# Mutations at the interface of a nanobody with D-dopachrome tautomerase

The nanobody covered a largely hydrophobic surface of D-dopachrome tautomerase from Clupeocephala, formed by helix, strand and loop residues and interrupted by a few charged side chains. All structures and binding outcomes described here were computed, and none was measured in an experiment.

Target sequence: MVKGSSGPGLVLTVSAIGATDSAEKNKEHSAKIFNFLTSELQLHEDRIGIVFTALQPHQVGKKGTVMTFLM

Starting nanobody: QVQLVESGGGLVQAGGTLKLSCAASGSIDSINVMAWYRQAPGKQRELVASIFAGGATDYADSVKGRFTISKDNAENTLYLRMNSLKPEDTAVYYCKAFELSYDYNYSYWGQGTQVTVSS

Co-folded model of the target and the binder:
Amino acid sequence: MVKGSSGPGLVLTVSAIGATDSAEKNKEHSAKIFNFLTSELQLHEDRIGIVFTALQPHQVGKKGTVMTFLM
Amino acid sequence: QVQLVESGGGLVQAGGTLKLSCAASGSIDSINVMAWYRQAPGKQRELVASIFAGGATDYADSVKGRFTISKDNAENTLYLRMNSLKPEDTAVYYCKAFELSYDYNYSYWGQGTQVTVSS
Repeated sequence: MVKGSSGPGLVLTVSAIGATDSAEKNKEHSAKIFNFLTSELQLHEDRIGIVFTALQPHQVGKKGTVMTFLM
Repeated sequence: QVQLVESGGGLVQAGGTLKLSCAASGSIDSINVMAWYRQAPGKQRELVASIFAGGATDYADSVKGRFTISKDNAENTLYLRMNSLKPEDTAVYYCKAFELSYDYNYSYWGQGTQVTVSS
């Protein structure tokens, strides 16, 4: 592990059920996240990447079961 | 409700070392970014260093190689180790914590701790 020498920068993974499952939703999420990181944390936009993952309820575990049975 | 309390500031001679602490308490499970800012007399508050929950760090050019940000997750405490201090590092240092989400963001400030570097 080498501090201050990380390669291409920061990659965020954003996962949700129903909130990250379309290009239009993710375009809006990306705009808000980039604006925050560049303004509040002064990160160069070229260092930021975002990976969006659309999750189904059966893919999310909670309380010893999956969200399918808790919804 | 998140409370942030800074400590470790003081008077130090140029070339010296200080370690700042920021203890976080309250509803802190959603905090995923923490950072140090500073404000020198007559200047705007500026970002010094940041750390993400995954361990990624970033530094202002003026402090790279001299300052190290770190976090102790067991104690919920953010640190700034400041080496090779210069008079231009004199400022009030503030801790800031962030809850970043895809739909809304919250942030919280500490009250600040004074660092004075004499020549």

Numbering runs sequentially along each chain and follows no antibody scheme. In the starting model, binder Phe52 in CDR2 lay against target Leu10, Leu37, Leu41 and Leu43, while CDR3 extended from target Glu40 and Phe36 to Val14 and His29. From the binder's framework, Tyr37 hydrogen-bonded to the backbone of target Glu40, and Leu47 met target Leu41 and Gln42.

## S50K and L100Q

The S50K and L100Q mutant ranked far below the starting design. Binder Ser50 had grazed target Leu41, and Leu100 had rested on target Phe36. The mutant could not be placed reliably, perhaps because charged or polar side chains suited these hydrophobic neighbors poorly.

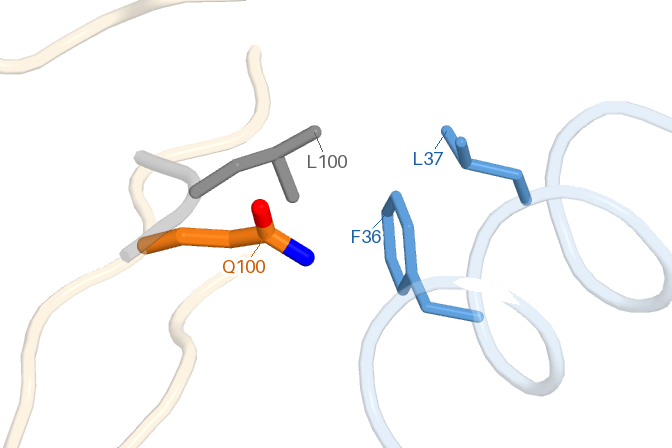
L100Q is shown with target Phe36 and Leu37 (old side chain gray, new one orange, target residues blue). These views use one predicted model apiece and draw its polar contacts as dashes; the text counts only contacts that most of the models share.

## D58L and Y102W

Computed binding went down with D58L and Y102W. Binder Asp58 had formed a salt bridge with target Arg47, and Tyr102 had touched target Val14, Ala16, Ala19 and His29. No dependable pose emerged, and either the lost charge or the larger ring could have been responsible.

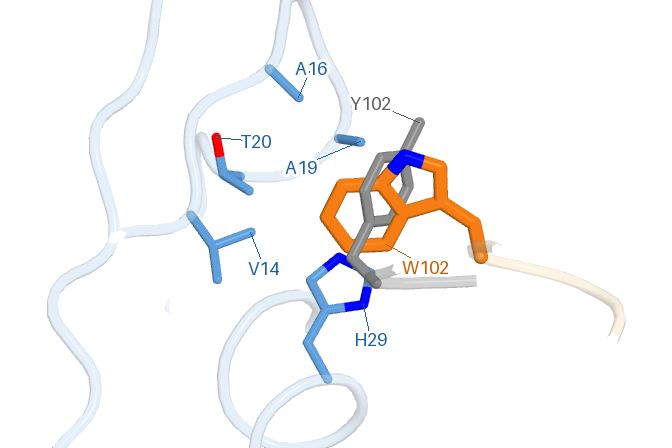
Y102W is shown with target Val14, Ala16, Ala19 and His29.

## K96H

K96H alone was predicted to be severely damaging. Binder Lys96 had made a salt bridge with target Glu40. Histidine is shorter and mostly neutral, so it probably could not sustain that pairing, although the mutant's pose was uncertain.

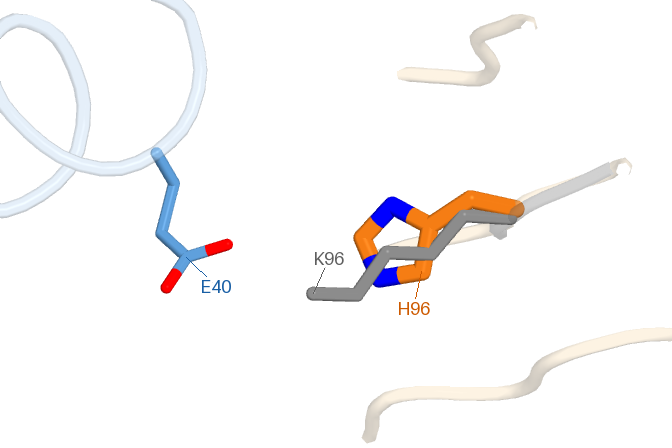
K96H is shown with target Glu40.

## F98Q

F98Q sent computed binding sharply down. Binder Phe98 had lain against target Phe36, Glu40 and Leu41. The mutant had no well-defined pose, suggesting that a flexible amide could not replace a broad ring on this helix.

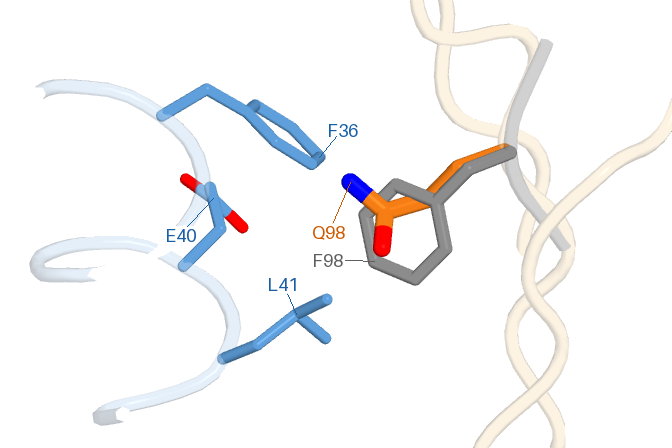
F98Q is shown with target Phe36, Glu40 and Leu41.

## D58V and K96H

Together, D58V and K96H ranked far lower than the start. They removed the binder's charged partners for target Arg47 and Glu40, and no reliable complex was obtained. K96H had fared very poorly alone, so the effect of valine remained unknown.

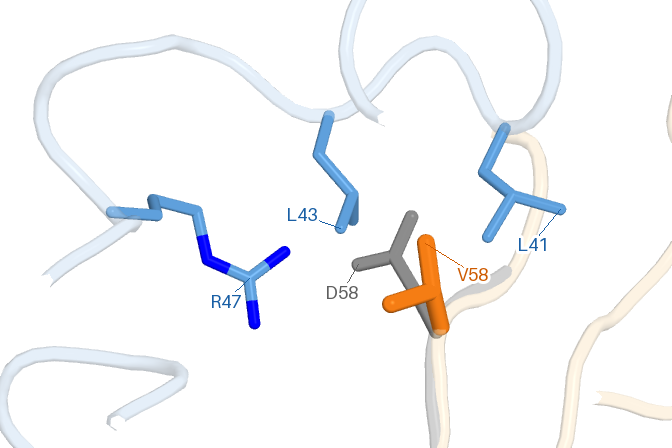
D58V is shown with target Leu41, Leu43 and Arg47.

## V33F and A56T

V33F with A56T was predicted to be highly damaging. Binder Val33 had contacted target Leu41, while Ala56 had only brushed target Leu10. A ring at binder position 33 may have crowded the interface, but with two mutations and an uncertain pose the cause was unresolved.

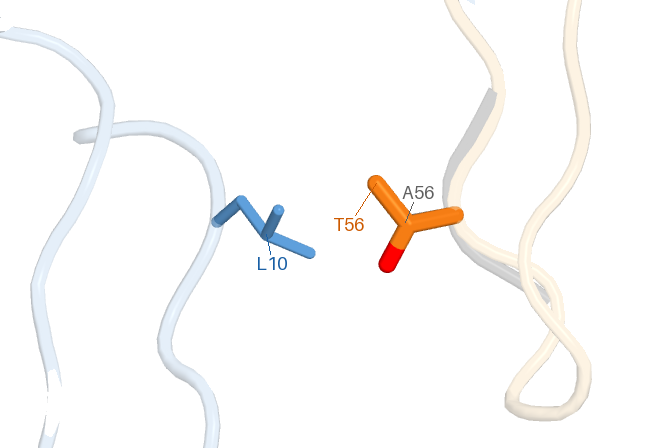
A56T is shown with target Leu10.

## F52I

The F52I mutant ranked lower than the start. Binder Phe52 had spanned the target's leucine cluster, whereas the mutant could not be positioned with confidence. Isoleucine is also hydrophobic, so the ring's reach and flat shape probably mattered.

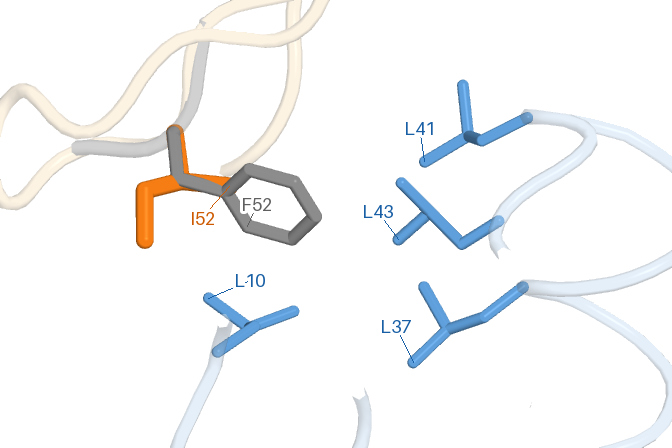
F52I is shown with target Leu10, Leu37, Leu41 and Leu43.

## A53S and D58N

Computed binding went up with A53S and D58N, and both were carried forward. Binder Asn58 stayed against target Leu43, exchanged the salt bridge to target Arg47 for a hydrogen bond, and added another to the backbone of target Leu41. Binder Phe52 also reached target Leu12.

Unlike aspartate, asparagine can donate a hydrogen bond to a backbone carbonyl. Binder position 53 made no lasting contact before or after, so Asn58 was the likelier contributor, though it was not tested alone.

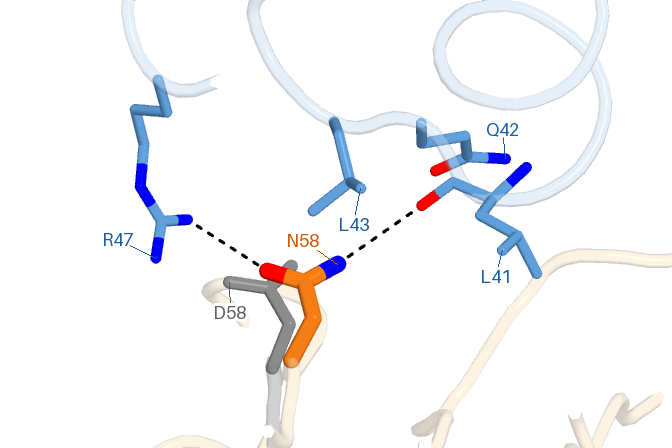
D58N is shown with target Leu41, Gln42, Leu43 and Arg47.

## F98K and Y102R

The F98K and Y102R mutant ranked far below the best design so far. The two binder rings had covered target Phe36 and Leu41, and Ala16, Ala19 and His29, respectively. No credible pose remained, plausibly because positive charges were ill suited to these mostly nonpolar patches.

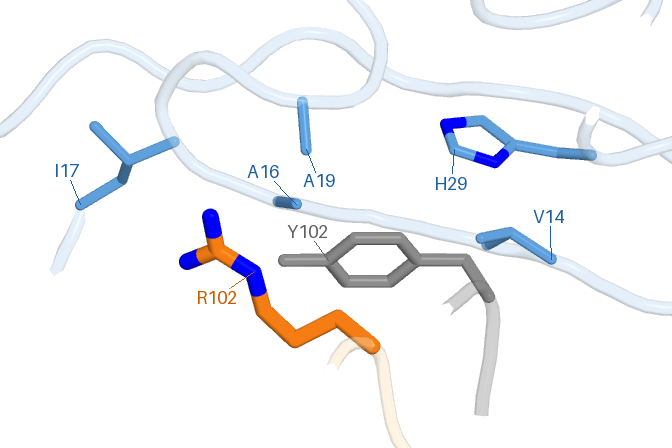
Y102R is shown with target Val14, Ala16, Ala19 and His29.

## F52W

F52W lowered computed binding. Binder Trp52 retained target Leu10, Leu12, Leu37 and Leu41 but lost Leu43. Taken with F52I, this suggested that the cluster fitted phenylalanine better than a larger or smaller side chain.

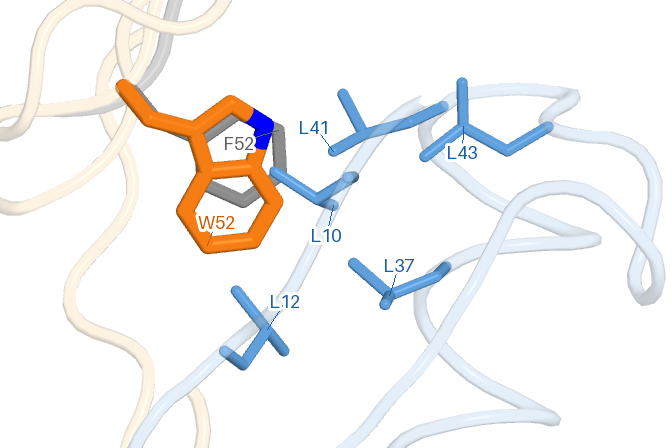
F52W is shown with target Leu10, Leu12, Leu37, Leu41 and Leu43.

## A56F

A56F was predicted to be advantageous and joined the best design so far. Where binder Ala56 had scarcely reached target Leu10, Phe56 lay across target Gly9, Leu10 and Leu43. The ring probably buried an edge of the leucine cluster that a methyl group had left exposed.

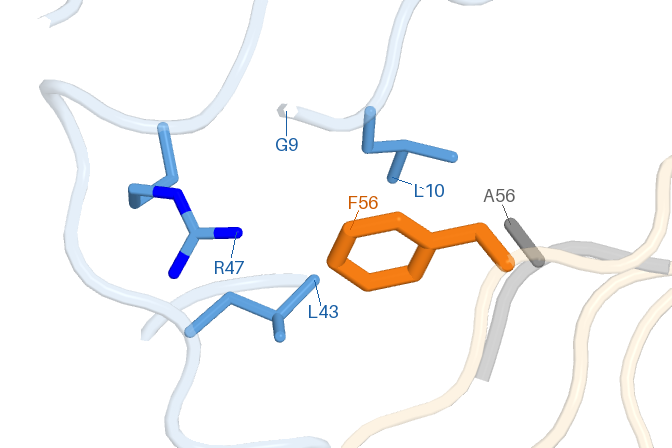
A56F is shown with target Gly9, Leu10, Leu43 and Arg47.

## S50I

S50I left computed binding about the same and was not kept. Binder Ile50 contacted target Leu41 and Leu43, where serine had only grazed Leu41. Binder Phe52 reached target Gly4, and binder Gly54 and Phe56 gained backbone hydrogen bonds with target Gly4 and Ser5. The added contacts did not explain the unchanged rank.

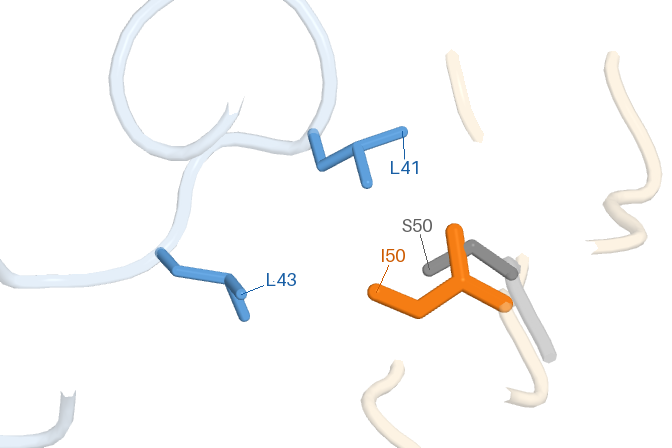
S50I is shown with target Leu41 and Leu43.

## K96D and Y102L

With K96D and Y102L, computed binding fell steeply. The first mutation turned the partner of target Glu40 into a like charge, and the second removed the ring from the patch around target Ala16. Repulsion and poorer packing were both possible, but no trustworthy pose was available to distinguish them.

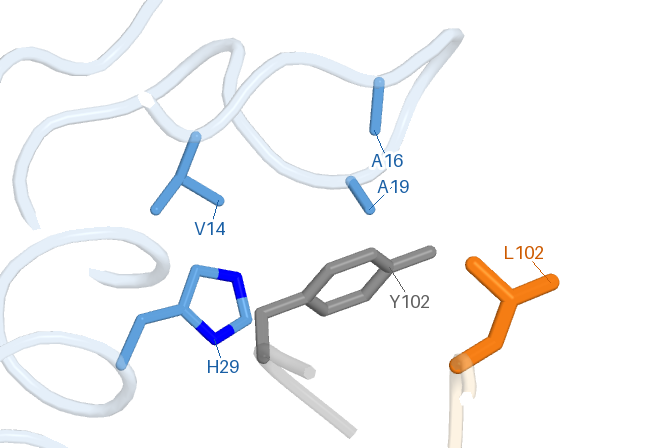
Y102L is shown with target Val14, Ala16, Ala19 and His29.

## V33I and F98Y

The V33I and F98Y mutant ranked higher and became the best design so far. Binder Ile33 settled against target Leu41, which valine by then had touched only lightly. Binder Tyr98 kept the ring's contacts with target Phe36, Glu40 and Leu41 and added a hydrogen bond to Glu40.

Near the start of the target chain, binder Asn32 and Gly54 hydrogen-bonded to the backbones of target Val2 and Gly4, and binder Phe52 also met Gly4. Both conservative mutations may have refined the fit, but their shares could not be separated.

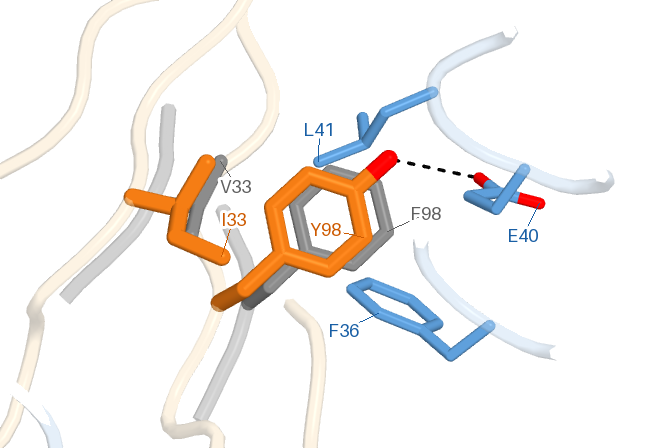
F98Y and V33I are shown with target Phe36, Glu40 and Leu41.

## Y98D and Y102K

Y98D with Y102K was predicted to be very damaging. Binder Tyr98 had covered the target helix and bonded to its Glu40, while Tyr102 had covered the patch around target Ala16. The pose became uncertain, probably reflecting the lost rings and perhaps repulsion between binder Asp98 and target Glu40.

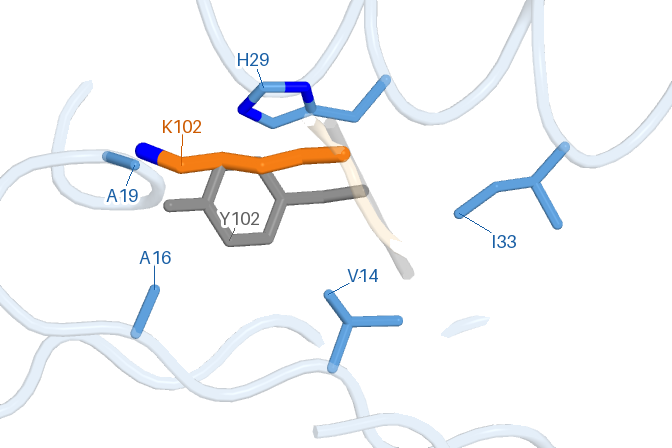
Y102K is shown with target Val14, Ala16, Ala19, His29 and Ile33.

## F52L and N58Q

Combining F52L and N58Q lowered the rank. Binder Leu52 kept only target Leu10 among the ring's partners, whereas Gln58 still met target Leu43. Binder Phe56 lost its backbone bond with target Ser5. Reduced coverage of the leucines seemed the likelier cause, in line with F52I.

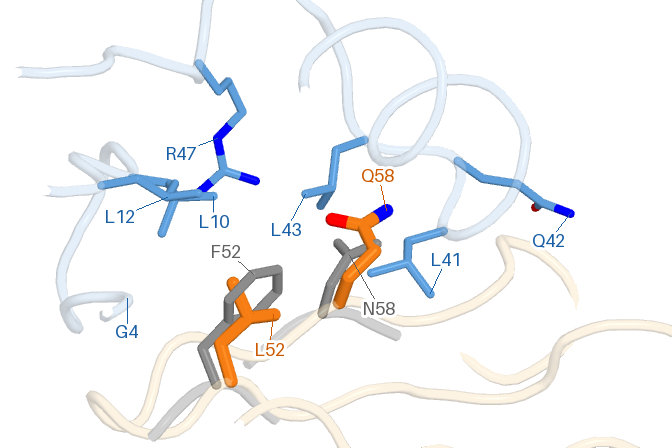
F52L and N58Q are shown with target Leu10, Leu12, Leu41, Leu43 and Arg47.

## F56A and Y98F

Computed binding went down with the reversions F56A and Y98F. Binder Ala56 merely brushed target Leu10, giving up target Gly9, Leu43 and the backbone bond with Ser5. Binder Phe98 kept its packing but lost the hydrogen bond to target Glu40, and Phe52 left target Leu12. A regained bond from binder Asn58 to target Arg47 apparently did not compensate.

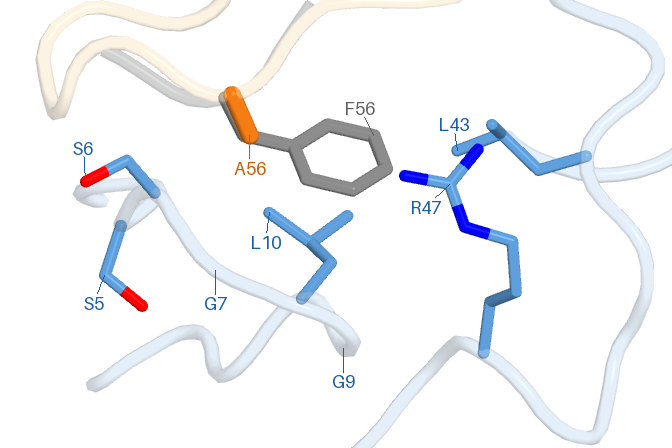
F56A is shown with target Ser5, Gly9, Leu10 and Leu43.

## F52Y and G55F

The F52Y and G55F mutant ranked much lower. Binder Tyr52 held only target Leu10 and Leu12, and Phe55 found no stable partner where glycine had skimmed target Gly4 to Ser6. Hydrogen bonds to the backbones of target Val2, Gly4 and Ser6 disappeared, although binder Leu100 gained target Leu37. A hydroxyl among leucines, or bulk at position 55, may have displaced CDR2.

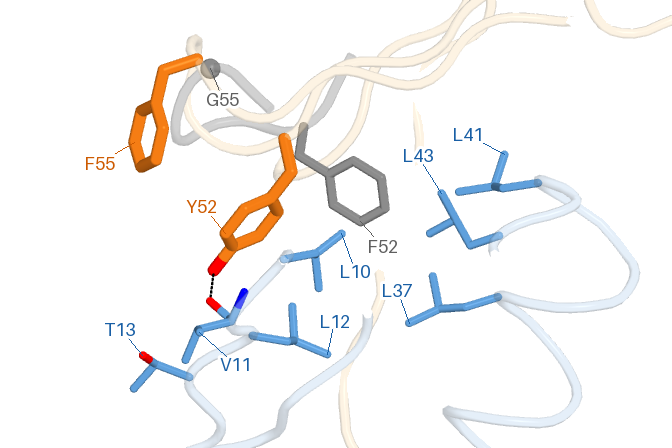
F52Y and G55F are shown with target Leu10, Leu12, Leu37, Leu41 and Leu43.

## G55L and F56I

G55L and F56I brought a large drop in computed binding. Binder Leu55 made no persistent contact, and Ile56 kept target Gly9 and Leu10 but lost Leu43 and the Ser5 bond. Binder Phe52 also left target Leu37 and Leu41, and Asn32 lost its bond to target Val2. The loop may have needed glycine's small size or flexibility, though Gly55 was never mutated alone.

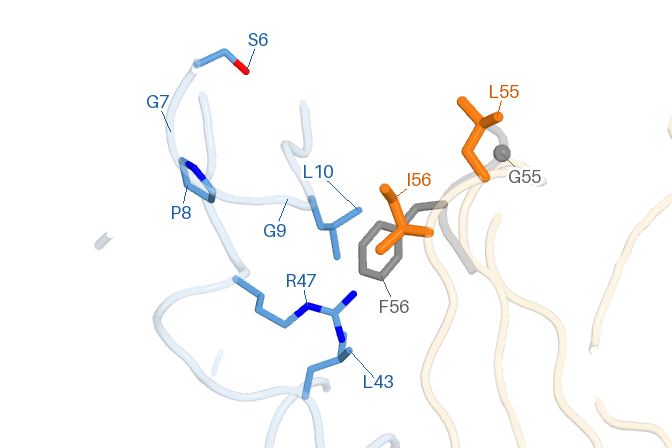
F56I and G55L are shown with target Ser6, Gly9, Leu10 and Leu43.

## The design with V33I, A53S, A56F, D58N and F98Y

The best design overall carried these five mutations. It ranked far above the starting nanobody, and its interface was predicted with confidence.

Final sequence: QVQLVESGGGLVQAGGTLKLSCAASGSIDSINIMAWYRQAPGKQRELVASIFSGGFTNYADSVKGRFTISKDNAENTLYLRMNSLKPEDTAVYYCKAYELSYDYNYSYWGQGTQVTVSS

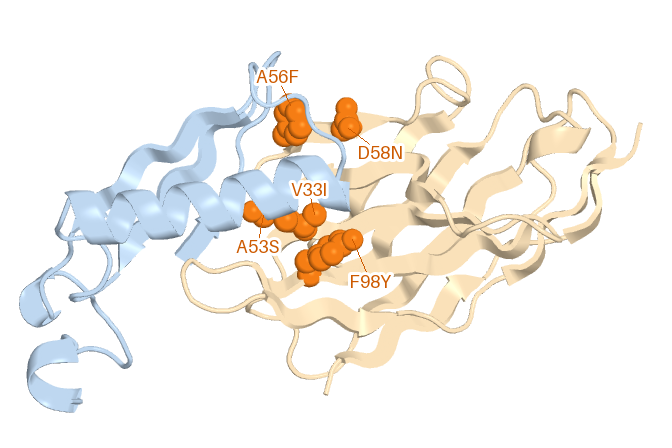
The final complex is shown with the target pale blue, the binder pale orange and the side chains that differ from the start as orange spheres.

## What the predictions favored

The predictions favored aromatic rings over the target's hydrophobic patches. Binder Phe52 carried the leucine cluster, and Phe56 extended that cover toward target Gly9. Binder Tyr98 lay on target Phe36 and Leu41, supported by Leu100 and Ile33, while binder Tyr102 covered target Val14, Ala16, Ala19 and His29.

The favored polar groups had specific partners. Target Glu40 took a positive charge from binder Lys96 and hydrogen bonds from Tyr37 and Tyr98. Neutral Asn58 suited the binder surface facing target Leu43, although its hydrogen bonds came and went. Binder Gly54 and Phe56 paired their backbones with target Gly4 to Ser6.

The predictions argued against resizing binder Phe52, removing the charge at 96 or losing the ring at 98. On weaker evidence from paired mutations, they also disfavored bulk at binder position 55, a ring at 33, a charge at 50, a polar residue at 100 and replacement of Tyr102.